# Fitting a nanobody to a mixed-polarity site on a transposase

This site on a gammaproteobacterial transposase interleaves leucines and aromatic rings with charged side chains, many of them basic. A binder has to cover the nonpolar parts of this largely helical surface without stranding charges away from water or a partner. All structures and binding effects described here are computational predictions rather than measurements.

Target sequence: MWRPYIRVIRERCSQAVHIPDRFHIVAKMNDALDDVRAEEARALARNGREPVFKKSRWCLLKRVGNLTVNQKGRLKELLRYNLKSVRAYLLKEDFQQLWTYQSPTWAGKFLDTWCTTALRSRIEPMKKIARMCRRHRPLILNWFKAKGAIS

Starting nanobody: EVQLVESGGRLVRTGGSLRLSCAASGFTRSIIQYGWFRQAPGKEREVVAAIDLVYGETWHADFVKGRFTISRDNAKNTVYLQMNSLKPEDTAVYYCAALTAIGRGGDYELSQYWGQGTQVTVSS

Computed backbone of the complex, before any changes:
């Protein structure tokens, strides 16, 4: 029911409607990432690992090839945790490529692939975003149809 | 082509201020951290400041304590180093670095990229 209403608003105010839909999705993505960060911080604290993680992540930038033995050990331990926050951040960054597509067909293929990846991630806030995107796929792709119509 | 381009290095007097910029372009993999490094003549390259994009946190070396600030403009894909209360010992080539990550089955492949550097000279 609300989908037809949103489509009518978009057809009447084509450029203005595009911006709200994109900003809404981006805002929800950032909220999901915040949820992952907060839950992971709590989980690490419960296991007594938050101090090690906070210290160790700055070793990643210094000089990877010149890390001390202790720093290499901390880096390996960090990477073994398969940190959900890093994975969620990378999913969010990958999603932003959606907005660079010109074709609704190619954007749709990208979106479908992204949603499958997110649903397989076992990161519940990101899975929730993927389900939302699948439910509203036609609305999301209307942004690209109007972009092509305006051009 | 992946590029990090530093700018803003110049001659300043002791006590002066300077802002360095680093523009990132051509990256196909996600950047997870930026850093500023410096190398003075006859010394090893050392980390000055870093910003973590995954958690949104910053880190600064003790020797720049309260004088330098790293920041980022997300819209421009640009990272900055604000340098205040400059001393002659801050004279160095300043390098921007980026750390990228790609995840595969629970592990991460990390790649580190460097800019060409920008000269900062602090005169007495």
């Amino acid at each position: 029911m609300w989908r037809p209403y949103i489509r009518v608003i978009r057809e009447r105010c084509s450029q203005a409607v595009h911006i709200p839909d994109r900003f809404h999705i981006v805002a929800k993505m950032n909220d999901a990432l915040d949820d992952v960060r907060a839950e992971e911080a709590r989980a690490l604290a419960r296991n007594g690992r938050e101090p090690v993680f906070k210290k160790s992540r700055w070793c990643l930038l210094k000089r990877v090839g010149n890390l001390t033995v202790n720093q290499k050990g901390r880096l390996k331990e960090l990477l073994r945790y398969n940190l959900k926050s890093v994975r969620a951040y990378l999913l969010k960054e990958d999603f932003q490529q959606l907005w660079t597509y010109q074709s609704p067909t190619w954007a749709g293929k990208f979106l479908d692939t992204w949603c499958t990846t997110a649903l397989r991630s076992r990161i519940e806030p990101m899975k929730k975003i993927a389900r939302m995107c699948r439910r509203h796929r036609p609305l999301i792709l209307n942004w690209f149809k109007a972009k092509g119509a305006i051009s | 082509e992946v590029q990090l381009v530093e700018s803003g290095g110049r001659l300043v007097r002791t006590g002066g201020s300077l802002r360095l910029s680093c523009a990132a372009s051509g990256f196909t993999r996600s950047i997870i951290q930026y850093g500023w490094f410096r190398q003075a003549p006859g010394k090893e390259r050392e980390v000055v400041a870093a910003i973590d994009l995954v958690y949104g946190e910053t880190w600064h070396a003790d020797f720049v304590k309260g004088r330098f600030t790293i920041s980022r403009d997300n819209a421009k894909n640009t990272v900055y180093l604000q340098m205040n209360s400059l001393k002659p010992e801050d004279t160095a080539v300043y390098y921007c670095a980026a750390l990228t990550a790609i995840g595969r089955g629970g592990d991460y492949e990390l790649s580190q990229y460097w800019g060409q550097g920008t000269q900062v000279t602090v005169s007495s």

Numbering runs sequentially along each chain and follows no antibody scheme. Mutations are always in the binder, and each variant is built on and compared with the running best, initially the starting nanobody.

## 1. Y108F

Y108F in CDR3 leaves predicted binding about the same. Either ring lies against target Leu79, Val86, Arg87 and Leu90, suggesting that the hydroxyl adds little here. The starting design remains the running best.

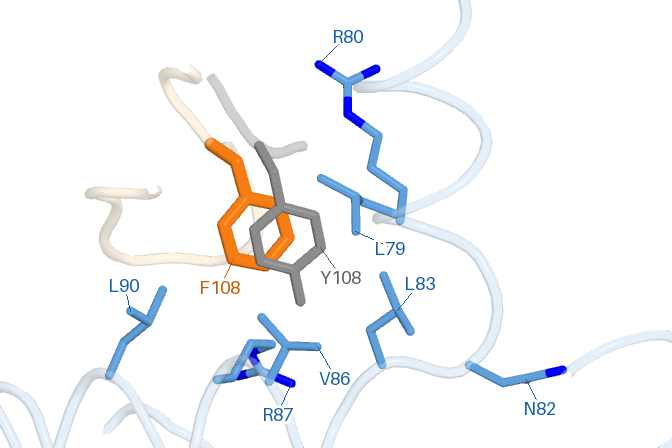
Y108F near target Leu79, Val86, Arg87 and Leu90, with the old side chain gray, the new one orange and target residues blue. Only one of the repeated predictions is pictured each time, with dashes for its possible hydrogen bonds; some don't hold up in repeat predictions, and the text doesn't count them.

## 2. D52R

D52R in CDR2 is predicted to diminish binding greatly and is discarded. Binder Asp52 forms a salt bridge with target Arg57 and touches Trp58. The variant cannot be placed reliably, plausibly because a bulky cation now faces another cation.

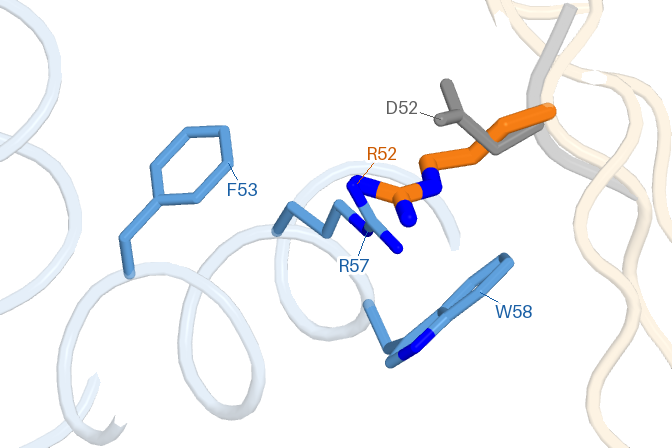
D52R laid onto the earlier design's pose, beside target Phe53, Arg57 and Trp58.

## 3. G35V

G35V in CDR1 is inferior by the score and is not kept. The glycine only grazes target Leu61, and the valine variant has no dependable binding geometry. There may be too little room for a branched side chain.

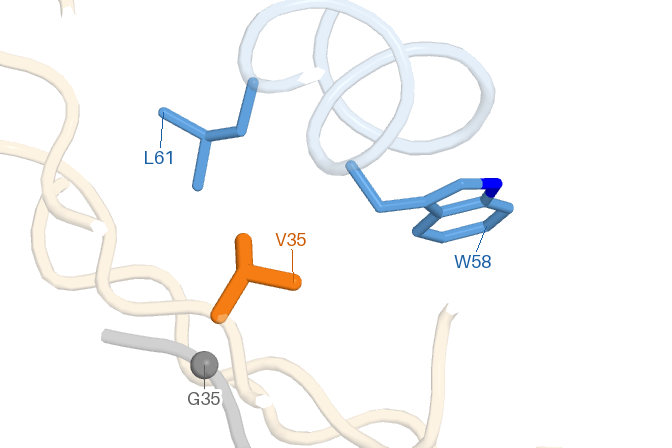
G35V with target Trp58 and Leu61.

## 4. D107G

D107G in CDR3 is predicted to boost binding and joins the running best. The aspartate has no stable partner, and the glycine merely brushes target Asn82 and Arg87. However, binder Gly106 gains a backbone hydrogen bond to target Arg87, and binder Leu99 reaches target Leu61. Added flexibility may let the loop settle closer.

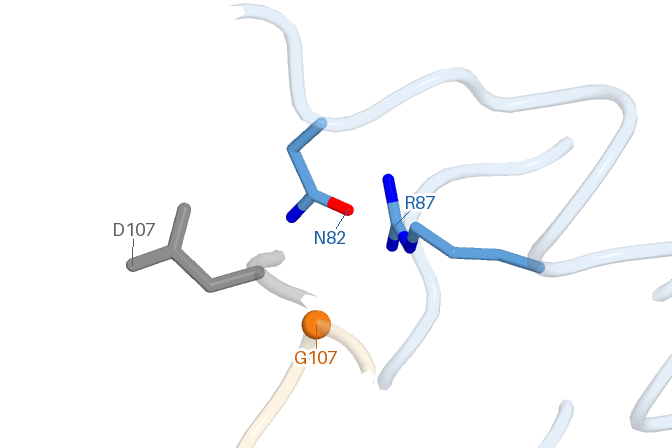
D107G near target Asn82 and Arg87, with the old binder laid onto the new pose.

## 5. G103P

G103P in CDR3 gives a better predicted binder and is carried forward. The glycine skims target Leu90, while the proline makes no lasting contact. Binder Arg29 picks up target Gln97, and binder Gln112 loses its hydrogen bond to the target's Leu61 backbone. These contacts do not clearly explain the gain; proline may stiffen the loop.

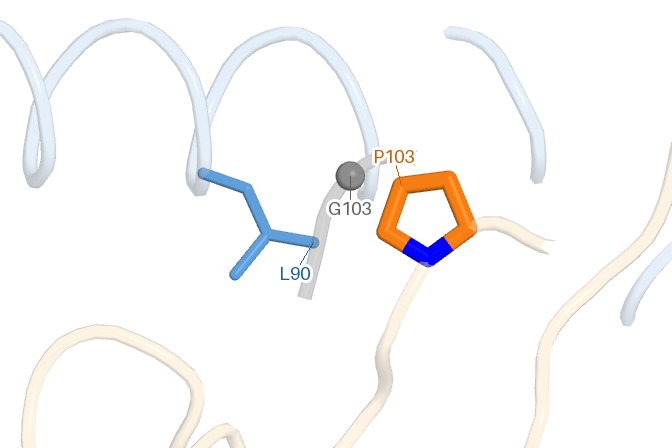
G103P beside target Leu90.

## 6. Q33M

Q33M in CDR1 makes a poorer predicted binder, so glutamine stays. Its amide hydrogen-bonds to the backbone of target Arg57, whereas methionine only rests against Arg57, Trp58 and Leu61. Although hydrogen bonds also shift elsewhere, the likely reading is that extra packing fails to repay the lost polar contact.

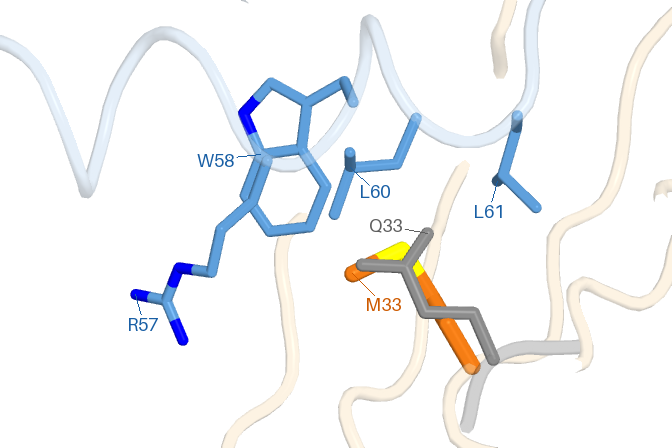
Q33M among target Arg57, Trp58, Leu60 and Leu61.

## 7. S30I and Q33M

Together, S30I and Q33M in CDR1 are about level with the running best, which stands. Methionine again gives up the hydrogen bond to target Arg57. Where binder Ser30 scarcely reaches target Leu90, isoleucine contacts Tyr89, Leu90 and Glu93. Comparison with Q33M alone suggests that this packing offsets the loss.

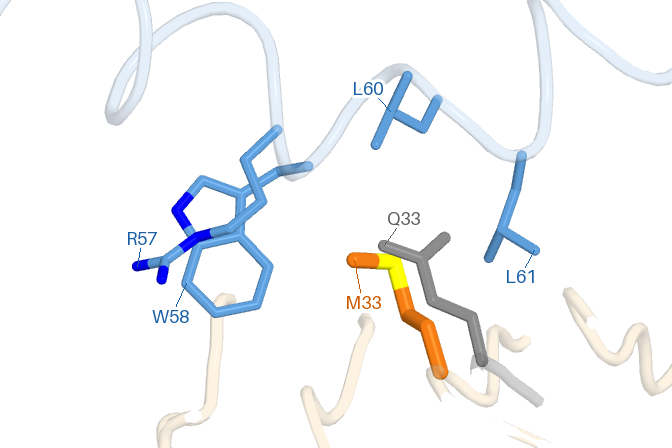
The Q33M mutation of this pair, with target Arg57, Trp58, Leu60 and Leu61.

## 8. Y34F and Y108I

Y34F with Y108I is predicted to diminish binding, and neither is retained. Either ring at CDR1 position 34 hardly meets target Leu61. Binder Tyr108 by now hydrogen-bonds to the target backbone at Leu83 and Arg87; isoleucine keeps only the contact with target Val86. Losing this aromatic side chain may be the cost, but the mutations are not separated.

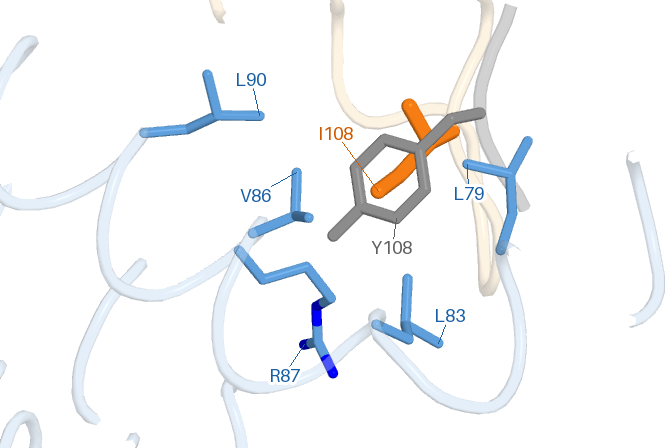
Y108I with target Leu79, Leu83, Val86, Arg87 and Leu90.

## 9. D52A and L99K

Combining D52A and L99K is far inferior by the score, and the running best holds. No trustworthy complex emerges. Alanine removes the charge paired with target Arg57, while lysine puts a charge where a CDR3 leucine meets target Leu60. Either could be responsible.

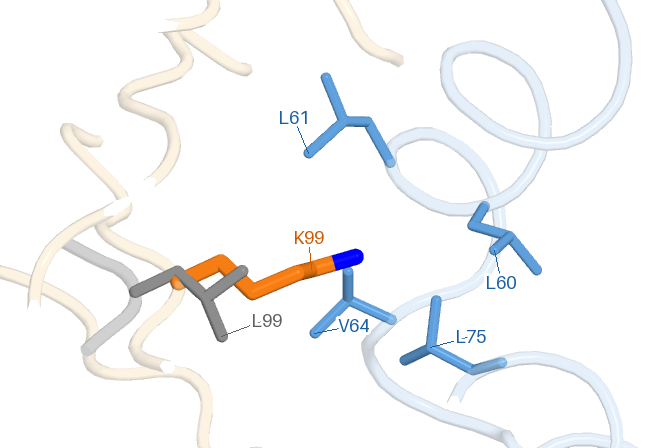
L99K near target Leu60, Leu61, Val64 and Leu75.

## 10. L99P

L99P yields a much poorer predicted binder and is dropped. The leucine sits against target Leu60, but the variant's placement is uncertain. Proline shortens the side chain and removes a backbone NH, which may distort the base of CDR3.

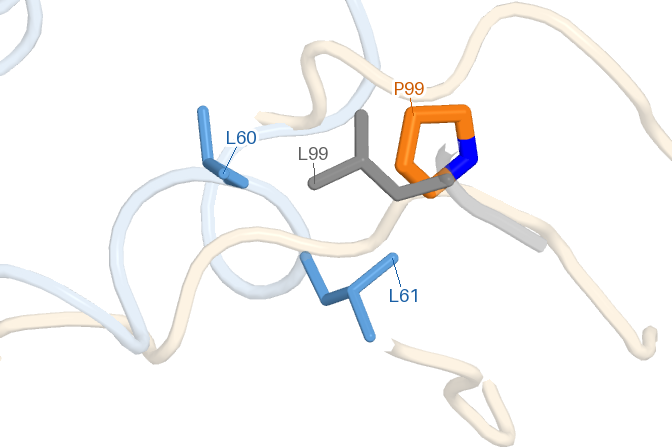
L99P laid onto the earlier design's pose, beside target Leu60 and Leu61.

## 11. Q33M and L99I

The pairing of Q33M and L99I is inferior by the score and is set aside. Methionine again trades the hydrogen bond to target Arg57 for packing, and binder residue 99 switches from target Leu60 to Val64. Q33M alone is already unfavorable, so isoleucine's own effect is unclear.

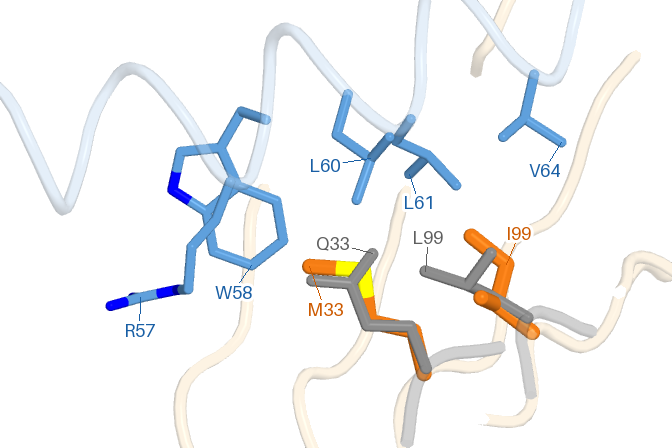
Q33M and L99I with target Arg57, Trp58, Leu60, Leu61 and Val64.

## 12. G56R and Y108F

G56R plus Y108F is superior by the score and becomes the running best. In CDR2, a glycine with no regular partner gives way to an arginine that forms a salt bridge with target Asp34, though it also lies against the like-charged Arg37. Binder Phe108 gives up the tyrosine's hydrogen bonds and contacts target Val86, Arg87 and Leu90. The neutral result of Y108F alone points toward the arginine, but comes from a different background.

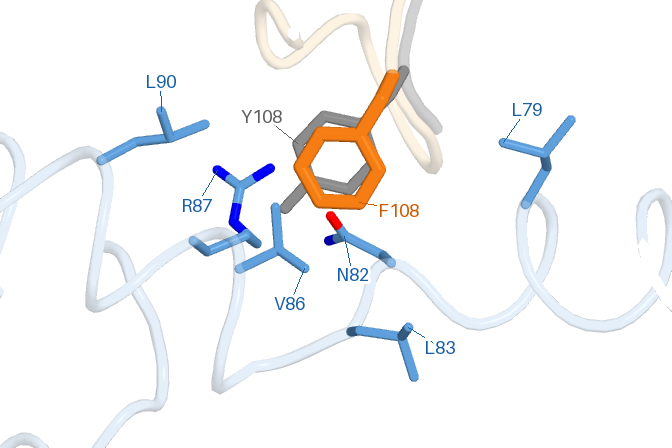
The Y108F mutation of this pair, near target Leu83, Val86, Arg87 and Leu90.

## 13. S30G and L110Y

S30G and L110Y together are predicted to boost binding, and both are carried forward. Binder residue 30 stays at the fringe of target Leu90. In CDR3, Tyr110 preserves the leucine's contact with target Leu79, adding Leu60 and a backbone hydrogen bond to Arg63. Binder Gly107 also gains a backbone hydrogen bond to target Arg87. The larger ring plausibly helps, although neither mutation is tested alone.

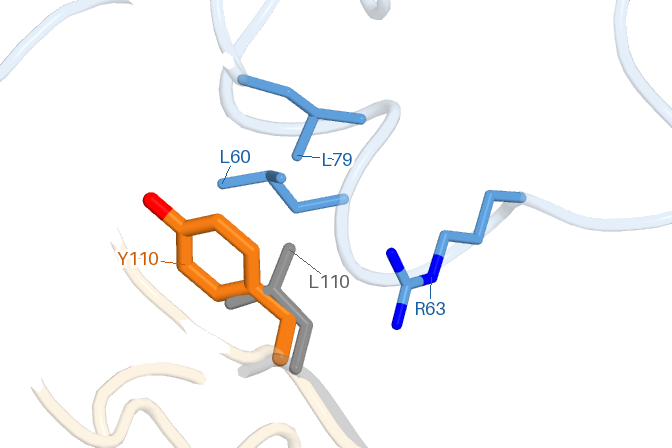
L110Y with target Leu60, Arg63 and Leu79.

## 14. T58K

T58K in CDR2 makes little difference to predicted binding and is not adopted. Threonine and lysine both only skirt target Trp58, consistent with a peripheral position.

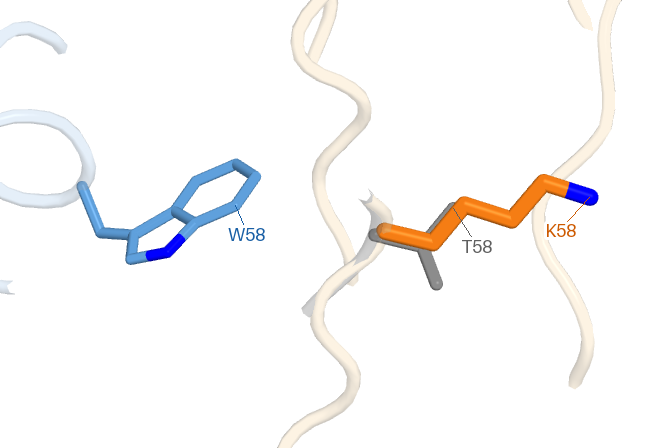
T58K beside target Trp58.

## 15. P103I

P103I is roughly equal by the score, so proline remains. In this background the proline leans on target Leu90. Isoleucine adds target Arg87, but binder Gly107 loses its hydrogen bond to that residue, and the changes may cancel.

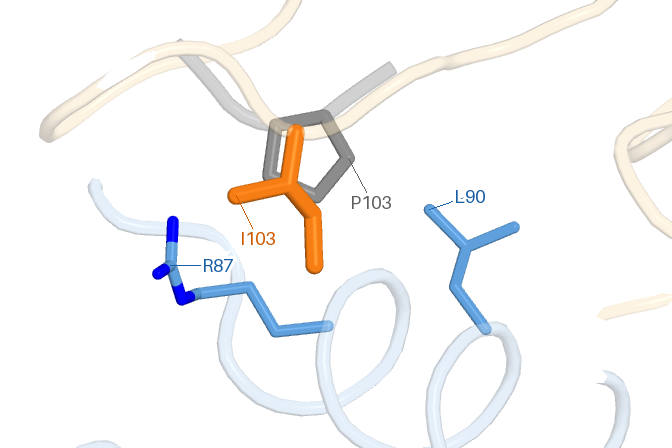
P103I with target Arg87 and Leu90.

## 16. R56D and A98P

R56D with A98P is predicted to diminish binding sharply, and both are discarded. The modelled complex is unreliable. Aspartate would confront target Asp34 with a like charge in place of a salt bridge. Binder Ala98 has only marginal contact with target Leu61, but proline there could deform CDR3. Their shares of the loss are unknown.

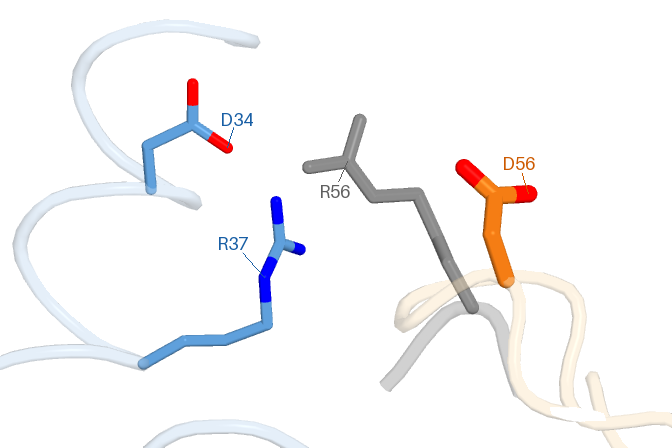
R56D laid onto the earlier design's pose, near target Asp34 and Arg37.

## 17. G105Q

G105Q in CDR3 leaves predicted binding essentially unchanged and is not kept. The glycine's backbone hydrogen bond to target Arg87 disappears, and glutamine finds no consistent partner. The backbone of binder Arg104 takes over that bond, which may compensate.

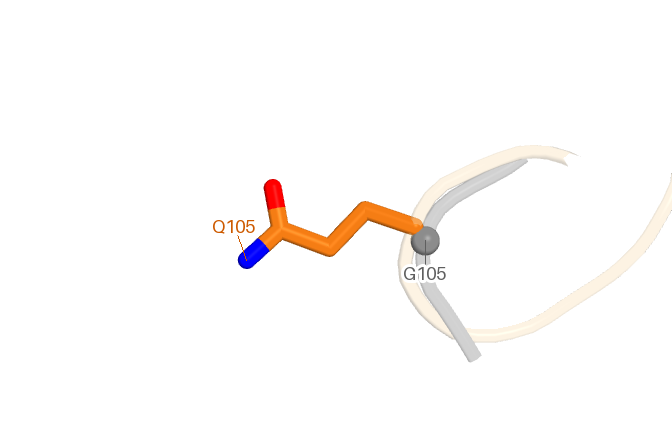
G105Q, with no target residue close enough to be drawn.

## The overall best design

Variant 13 is the overall best and a far better predicted binder than the start. It carries S30G, G56R, G103P, D107G, Y108F and L110Y.

Final sequence: EVQLVESGGRLVRTGGSLRLSCAASGFTRGIIQYGWFRQAPGKEREVVAAIDLVYRETWHADFVKGRFTISRDNAKNTVYLQMNSLKPEDTAVYYCAALTAIPRGGGFEYSQYWGQGTQVTVSS

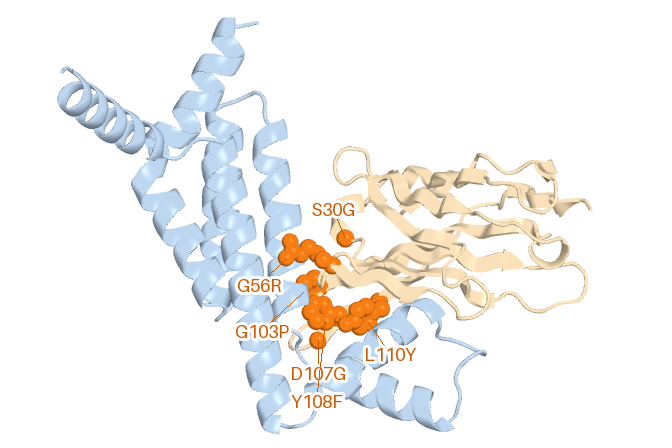
The final complex, with the target pale blue, the binder pale orange and side chains that differ from the start as orange spheres.

## What this target wants from a binder

The predictions favor nonpolar CDR3 side chains over the target's leucines: leucine at binder position 99 against Leu60, an aromatic ring at 108 against Val86 and Leu90, and probably tyrosine at 110 spanning Leu60 and Leu79. Glycine at 107 and proline or isoleucine at 103 suit a loop that engages target Arg87 through its backbone.

In CDR2, they favor charges matched locally. Binder Asp52 and Glu57 lie by target Arg57 and Trp58, with Glu57 supplying the final salt bridges to target Lys54 and Arg57, while binder Arg56 pairs with target Asp34. Binder Val54 and Tyr55, never varied here, hydrogen-bond to target Arg37 and Glu40 respectively. In CDR1, Gln33 is preferred to methionine, apparently because it bonds to the target backbone.

The predictions argue against arginine at binder position 52, valine at 35 and proline at 99. The pairs D52A with L99K, R56D with A98P, and Y34F with Y108I are also disfavored, though the evidence applies only to each pair as a whole.